The target was a bacterial KH domain-containing protein, or possibly one domain of it: MDVEKLIRDIVNPLVDNKDAIMIRQMPSGEENEVIMLVIGESNDIARLIGRGGSVADSIRKVVSVAGKLNDKRIRIKFESFESANLE

The starting binder was a nanobody, numbered here sequentially along its chain: DVQLVESGGGLVQPGGSLRLSCAASGDISGIWIVGWYRQAPGKQRELVATIFDDDLTNYADSVKGRFTISRDNAKNTVYLQMNSLRPEDTAVYYCNALKRLDGGRNRQYWGQGTLVTVSS

Computed backbone of the complex, before any changes:
Amino acid sequence: MDVEKLIRDIVNPLVDNKDAIMIRQMPSGEENEVIMLVIGESNDIARLIGRGGSVADSIRKVVSVAGKLNDKRIRIKFESFESANLE
Amino acid sequence: DVQLVESGGGLVQPGGSLRLSCAASGDISGIWIVGWYRQAPGKQRELVATIFDDDLTNYADSVKGRFTISRDNAKNTVYLQMNSLRPEDTAVYYCNALKRLDGGRNRQYWGQGTLVTVSS
Repeated sequence: MDVEKLIRDIVNPLVDNKDAIMIRQMPSGEENEVIMLVIGESNDIARLIGRGGSVADSIRKVVSVAGKLNDKRIRIKFESFESANLE
Repeated sequence: DVQLVESGGGLVQPGGSLRLSCAASGDISGIWIVGWYRQAPGKQRELVATIFDDDLTNYADSVKGRFTISRDNAKNTVYLQMNSLRPEDTAVYYCNALKRLDGGRNRQYWGQGTLVTVSS
């Protein structure tokens, strides 16, 4: 299972600037745990989190099913960056 | 606090190559992602390539196989090797760095840009 591709396929339709979305797997201090970091522009990350975290929770539930099939616990973290003032 | 200076832009023929450099100075502790963006006239800025502090790299589909991002930690410099250049690669190329803050937030720093023109 390509967890990065799964997350990207879920996230891309929900954001305005999919080309600025960075996804990386981070090592975890625990066995059988994978941390997937999703970084994007502030407005896009706010949308991925949703009101009261509801969108993020749904994304986590879908990805959790894929993790169980591969005997892994997948955690998703969202980070943002401020939009730059270019021009 | 952080300064980024790009260099290496210029005029090149289609099929040619250029290597861009981004030198970082100042309070660079905490920078963990460096990337290249580009903006052609009349178009939106787009992310071209990123490199993380552990050398993980990502590329835009439009440049995969042609561009390579790399880092020299001794010089605090990130490079973008651009091969097989095409007219549509013409743009101002900007170096971007993310400095980690608390709470899953990052502060962006930008260079002034370097012009790349690909023309026959």

All structures and outcomes come from computational prediction, and real binding may differ.

The first variant carried L98F, in the binder's CDR3. The starting design could not be placed reliably on the target, so the leucine had no known partners. The mutation was predicted to be harmful. Placement remained uncertain with the larger, aromatic side chain, leaving no contacts to explain why.

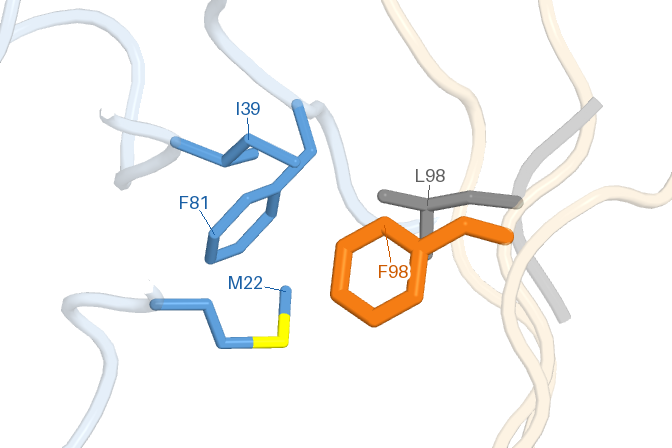
Binder mutation L98F near target M22, I39 and F81, with the old side chain gray, the new one orange and target residues blue. Here and below, any dashes link polar atoms that lie close in one sampled model; the discussion ignores those that don't recur across predictions.

Q108E put a negative charge on a CDR3 glutamine whose partners were likewise unknown. This was a predicted loss, again without a trustworthy complex to interpret, and the starting design remained the incumbent.

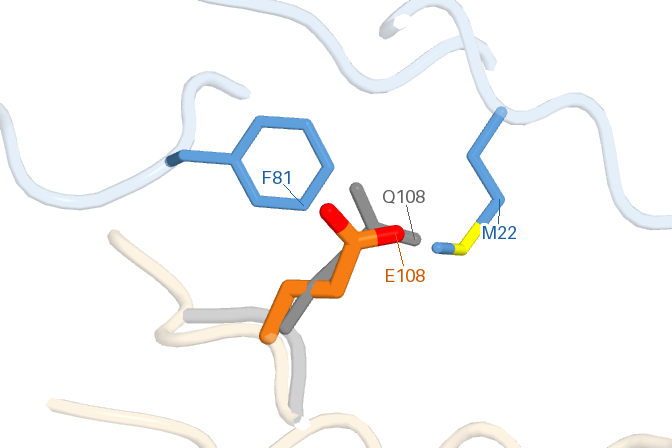
Q108E near target M22 and F81, with the old binder overlaid on the new pose.

In CDR2, T50S removed a methyl group from a threonine with no established contacts. It was predicted to be harmless. The serine grazed target M22, but this brought no clear advantage and was not kept.

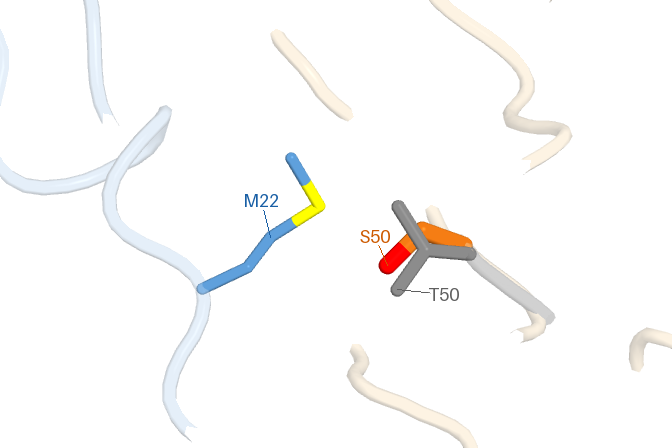
T50S beside target M22.

D54E/L98G/R105S lengthened an acid in CDR2 and removed a leucine side chain and a positive charge from CDR3, all at positions with no defined partners yet. Together they gave a predicted loss. The binding mode stayed unresolved, so the cause did too.

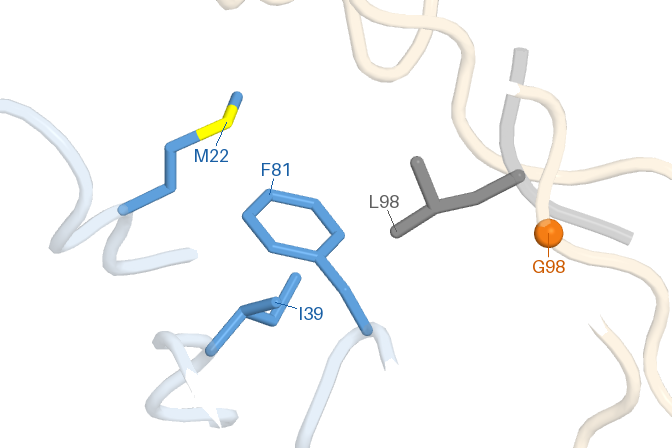
L98G near target M22, I39 and F81.

D54W/L98W/G104Q added bulk, with two tryptophans and a glutamine replacing residues whose contacts were still undetermined. The combination was predicted to be harmful. Larger side chains had not settled the binder onto the target, and no single mutation could be blamed.

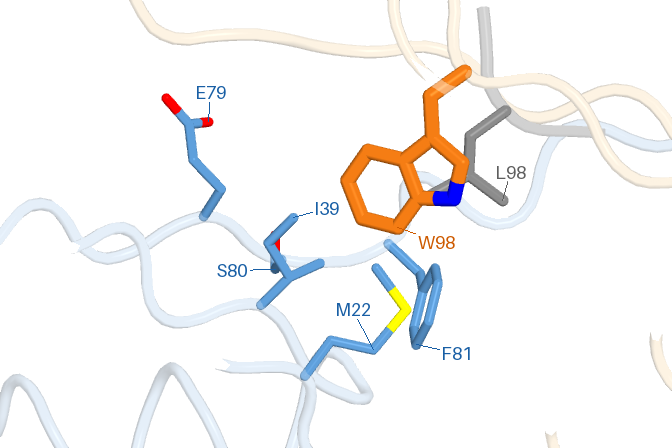
L98W among target M22, I39, E79, S80 and F81.

V34M exchanged a branched CDR1 side chain, with no known target contact, for a longer and more flexible one. The result was a predicted gain, and this variant became the incumbent. The binder now took up a defined position, although M34 itself made no consistent contact with the target. This position usually points into a nanobody's core, so the methionine may have helped indirectly, by adjusting how the binding loops were supported.

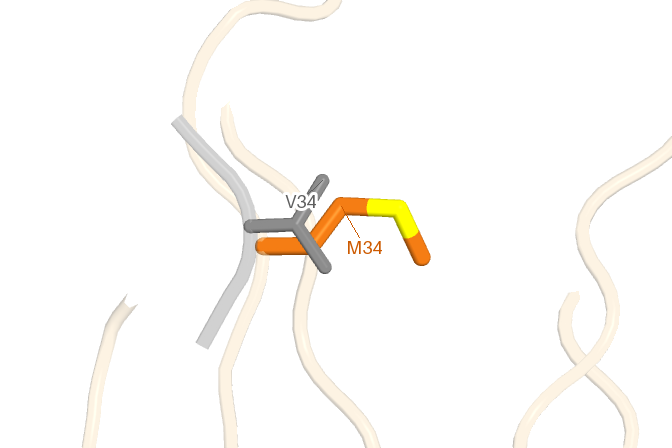
V34M, with no target residue close enough to be drawn.

On that background, I33E/L56I/L98Y altered a hydrophobic residue in each CDR. Binder I33 had rested against target M22, L56 against R24, and L98 against F81. A large predicted loss followed, and the complex became uncertain again. A charged glutamate beside a methionine is a plausible culprit, since burying a charge is costly, but the other two mutations could also have contributed.

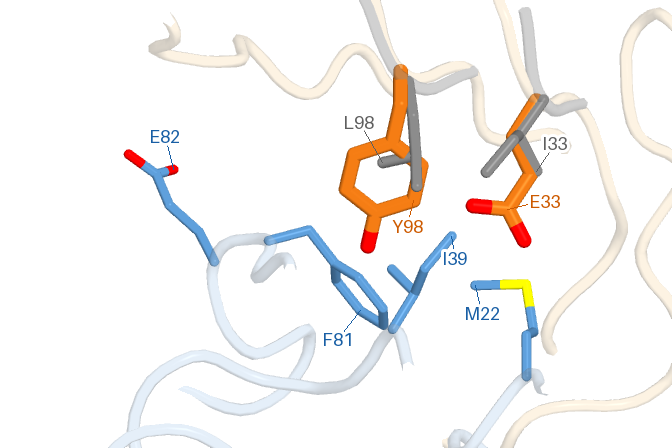
L98Y and I33E near target M22, I39, F81 and E82, with the variant overlaid on the earlier pose.

D54Q replaced the CDR2 aspartate that formed a salt bridge with target R24. It was predicted to be harmful, and the binder could no longer be positioned with confidence. Glutamine can form hydrogen bonds but has no charge, which suggests that attraction to the arginine helped hold CDR2 in place.

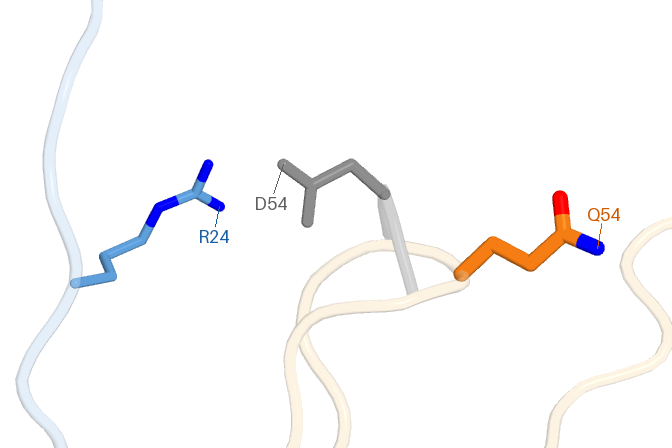
D54Q beside target R24, with the variant overlaid on the earlier pose.

F52W enlarged a CDR2 ring that lay against target M22, R24 and I39. This produced a large predicted gain and a new incumbent, now carrying V34M/F52W. The tryptophan kept R24 and I39 and reached L37 in place of M22. Meanwhile binder L98 picked up M22, binder T50 let go of it, and binder L47 left target A20. The broader indole probably covered the hydrophobic face of the target's strands better, with the neighboring contacts rearranging around it.

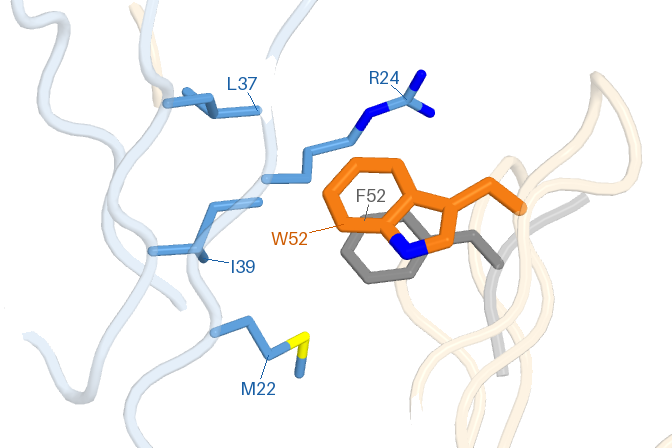
F52W among target M22, R24, L37 and I39.

R105K swapped one positive side chain for another at a CDR3 position that only brushed target S80. The prediction was that this was harmless. Lysine made the same marginal contact, so arginine's particular shape seemed unimportant here. The incumbent kept R105.

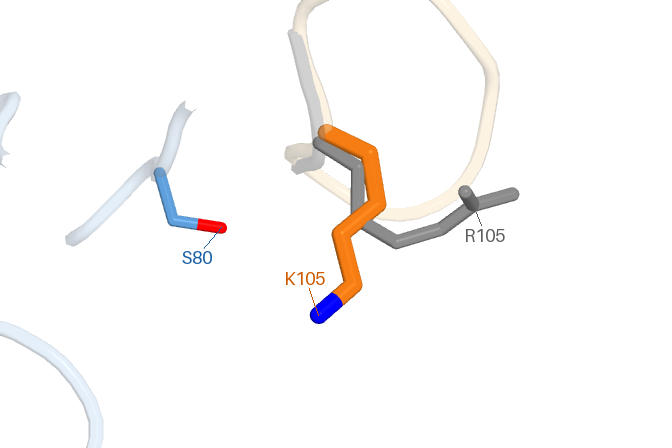
R105K beside target S80.

L98F/D102R/R107L changed three CDR3 residues. Binder L98 sat against target M22 and F81, D102 had no lasting contact, and R107 lightly touched E82. The set was predicted to be helpful, and all three mutations entered the incumbent. F98 retained both partners, R102 made no persistent contact, and L107 still only skimmed E82. A phenyl ring should suit a methionine and another aromatic ring, but L98F alone had been a predicted loss in the starting design. Either its effect depended on the surroundings established since then, or the other mutations supplied the gain.

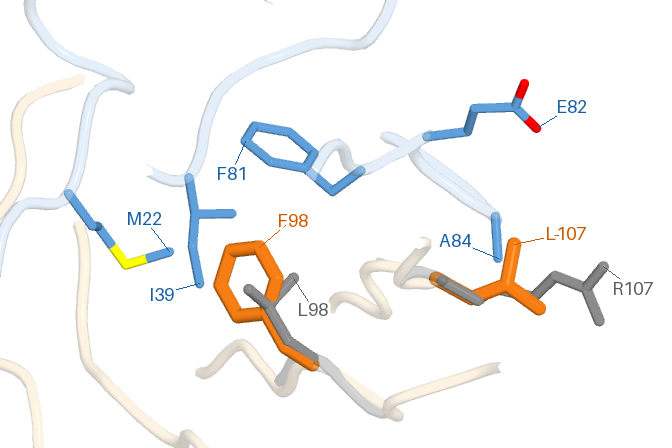
L98F and R107L near target M22, I39, F81, E82 and A84.

D54Q was then tried on this incumbent, where the aspartate still paired with target R24. Once more it was a predicted loss. This time the complex stayed defined, with Q54 making no stable contact and binder T57 gaining a backbone hydrogen bond to R24. That bond apparently could not replace the salt bridge. The same result on two backgrounds strengthened the case for aspartate here.

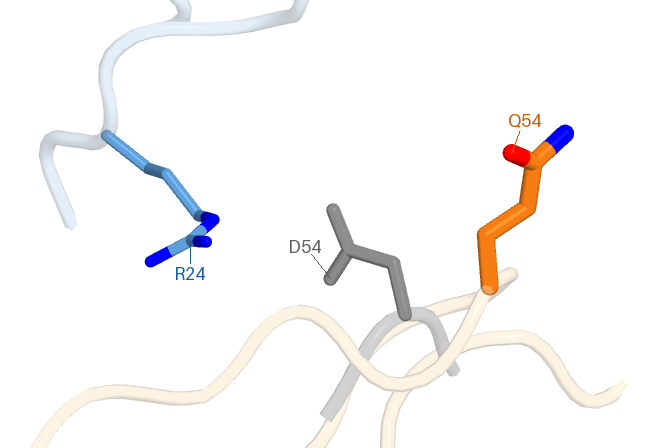
D54Q beside target R24.

F98R/R105S/L107S replaced the ring lying against target M22 and F81, along with two residues in slight contact with S80 and E82. It was predicted to be very harmful, and no reliable binding mode remained. Putting a charge into the hydrophobic contact at 98 seems the likeliest cause, though the two serines were not tested separately.

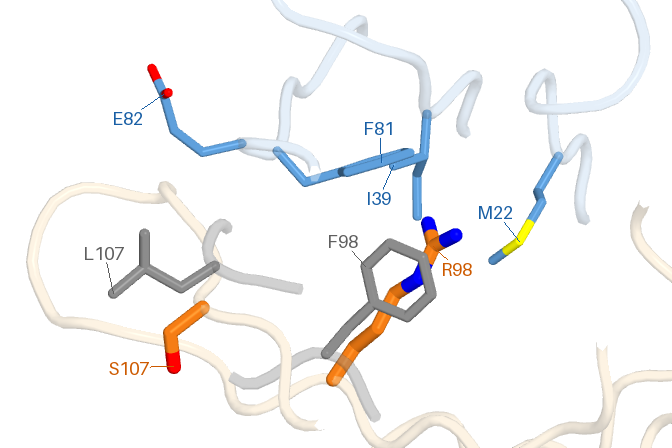
F98R and L107S near target M22, I39, F81 and E82.

Also in CDR3, F98Y/R100H/Y109V changed the phenylalanine against target M22 and F81, an arginine salt-bridged to E79, and a tyrosine resting on A84. The predicted loss was large. Y98 preserved both contacts, but H100 no longer engaged the target and V109 scarcely reached A84. Histidine is shorter than arginine and mostly uncharged, while valine offers much less surface than tyrosine. Those two changes could account for the loss, although a cost from the new hydroxyl at 98 cannot be excluded.

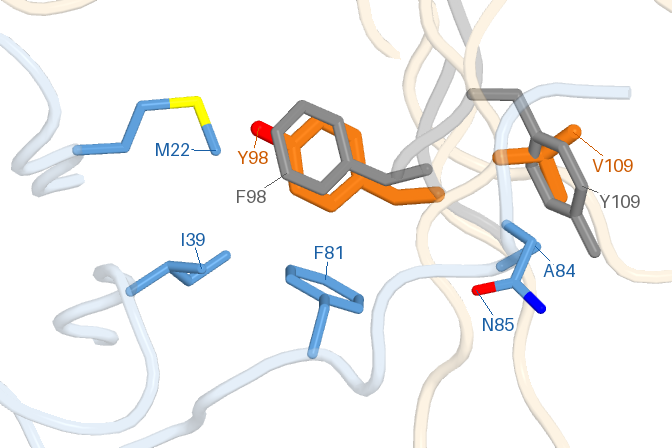
F98Y and Y109V near target M22, I39, F81, A84 and N85.

N106F replaced a well-connected CDR3 asparagine. It had hydrogen-bonded to target E79 and to the backbone of S80, made backbone-to-backbone bonds with S80 and E82, and leaned against F81. This single mutation was predicted to be very harmful. The phenylalanine lay against I39 and E79 without any of those hydrogen bonds, and binder W32 shifted from target I39 to M26. Since even the backbone bonds disappeared, the bulky ring probably displaced the loop from the target's strand. Added hydrophobic contact did not make up for that polar network.

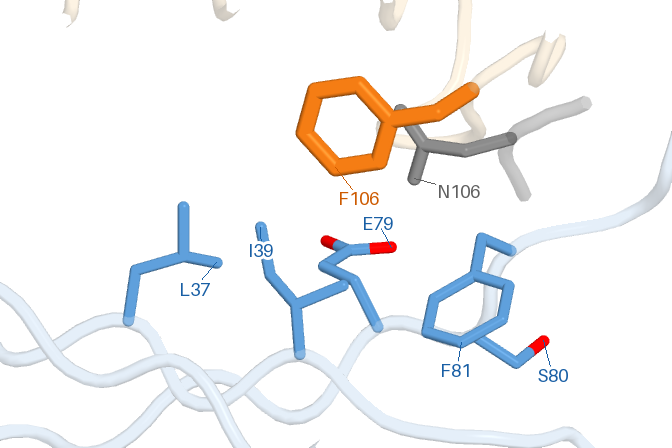
N106F among target L37, I39, E79, S80 and F81.

Nearby, G104A added a methyl group to a glycine whose backbone bonded to that of target S80. This was predicted to be harmless. Alanine preserved the bond and added contact with E79, suggesting that there was room for a small side chain but little to gain from it. The glycine stayed.

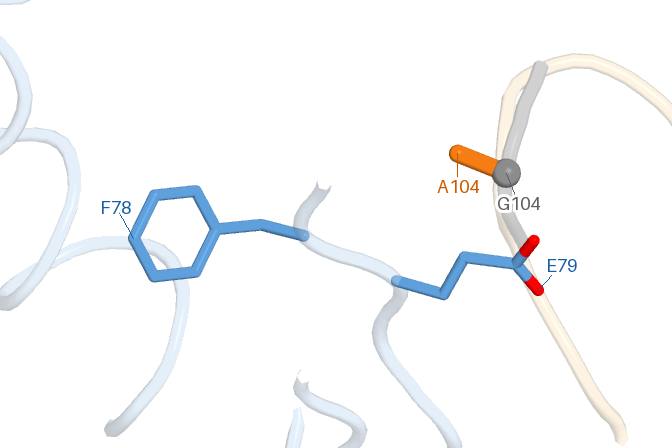
G104A near target F78 and E79.

L56A/R100M/L107F shortened the leucine against target R24, removed the charge paired with E79, and enlarged the residue grazing E82. The outcome was a large predicted loss, with no dependable placement of the binder. Methionine cannot form a salt bridge, and alanine would cover less of the arginine, so two separate anchors may have weakened at once. Their shares, and that of F107, remained unknown.

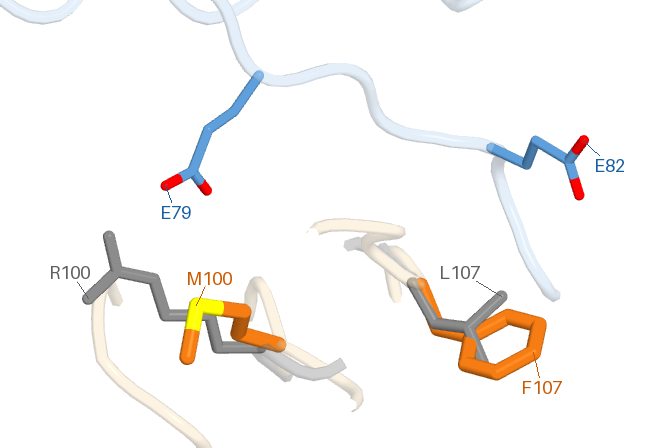
L107F and R100M near target E79 and E82, with the variant overlaid on the earlier pose.

I33L/G104E/N106Y combined a modest CDR1 change, at a residue now only lightly touching target M22 and I39, with changes to the glycine bonded to S80 and the asparagine bonded to E79, S80 and E82. This was predicted to be very harmful, and the model lost confidence in the complex. Tyrosine may have disrupted the loop much as phenylalanine had at 106, and a glutamate at 104 could have been repelled by target E79. Neither explanation was isolated.

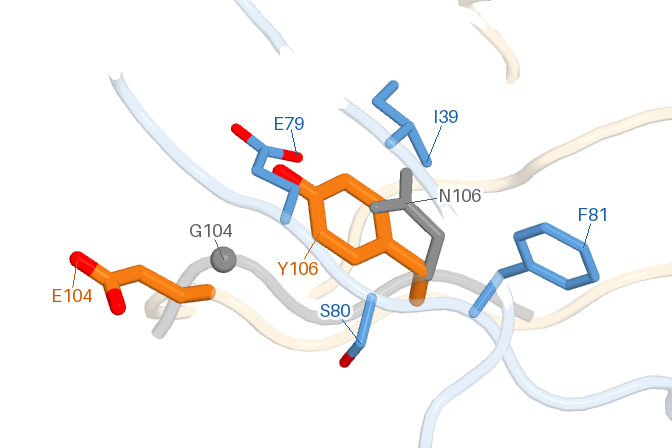
N106Y and G104E near target I39, E79, S80 and F81, with the variant overlaid on the earlier pose.

W52E put a small acidic side chain in place of the tryptophan covering target R24, L37 and I39. It brought a large predicted loss and left the binder's position unresolved. Although glutamate might in principle pair with R24, it could not cover the leucine and isoleucine. With tryptophan also outperforming phenylalanine, this site appeared to reward broad aromatic surface.

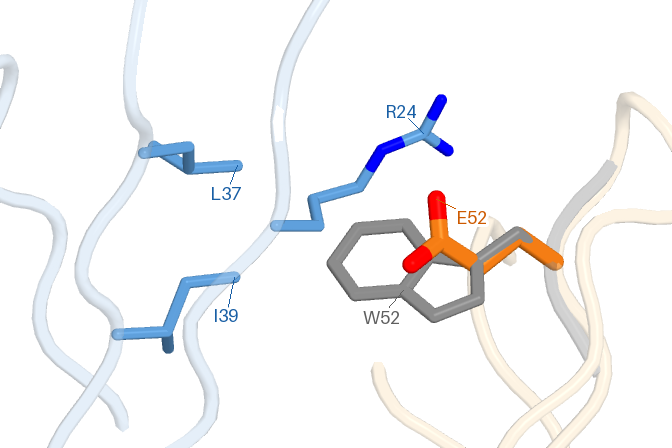
W52E near target R24, L37 and I39, with the variant overlaid on the earlier pose.

The best design overall therefore carried V34M/F52W/L98F/D102R/R107L. It represented a large predicted gain over the start and had a confidently modelled interface. Its sequence was: DVQLVESGGGLVQPGGSLRLSCAASGDISGIWIMGWYRQAPGKQRELVATIWDDDLTNYADSVKGRFTISRDNAKNTVYLQMNSLRPEDTAVYYCNAFKRLRGGRNLQYWGQGTLVTVSS

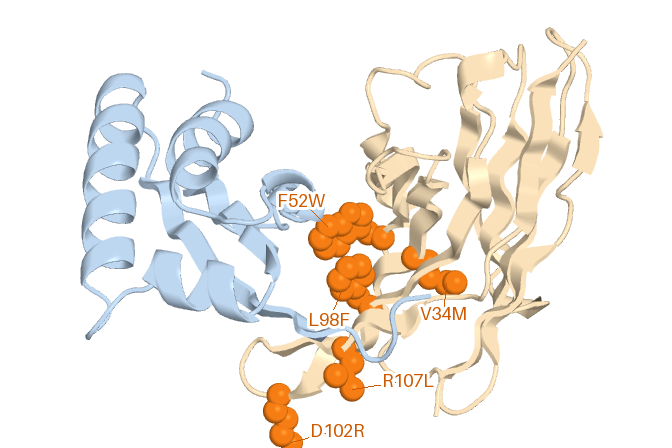
The whole final complex, with the target pale blue, the binder pale orange and side chains that differ from the start shown as orange spheres.

For this target, the predictions favored hydrophobic cover across the strands, supported by two salt bridges. Binder W52 covered target R24, L37 and I39, with W32 sharing the latter two and L56 lying against R24. Binder F98 met target M22 and F81, though its advantage over leucine was not established on its own. The charged partners were binder D54 for target R24 and binder R100 for target E79, the first supported by single mutations and the second only by combinations.

The predictions also favored a CDR3 that followed the target's backbone. That meant a small residue at binder position 104, the compact, polar N106 bonding to target E79, S80 and E82, and Q108 lying against F81 while making backbone bonds with E82 and A84. Binder Y109 added contact with A84, and methionine at 34 seemed to help from behind the interface. The changes to avoid, on this computed evidence, were a charge in place of the rings at 52 or 98, neutralizing either salt bridge, and a bulky aromatic at 106.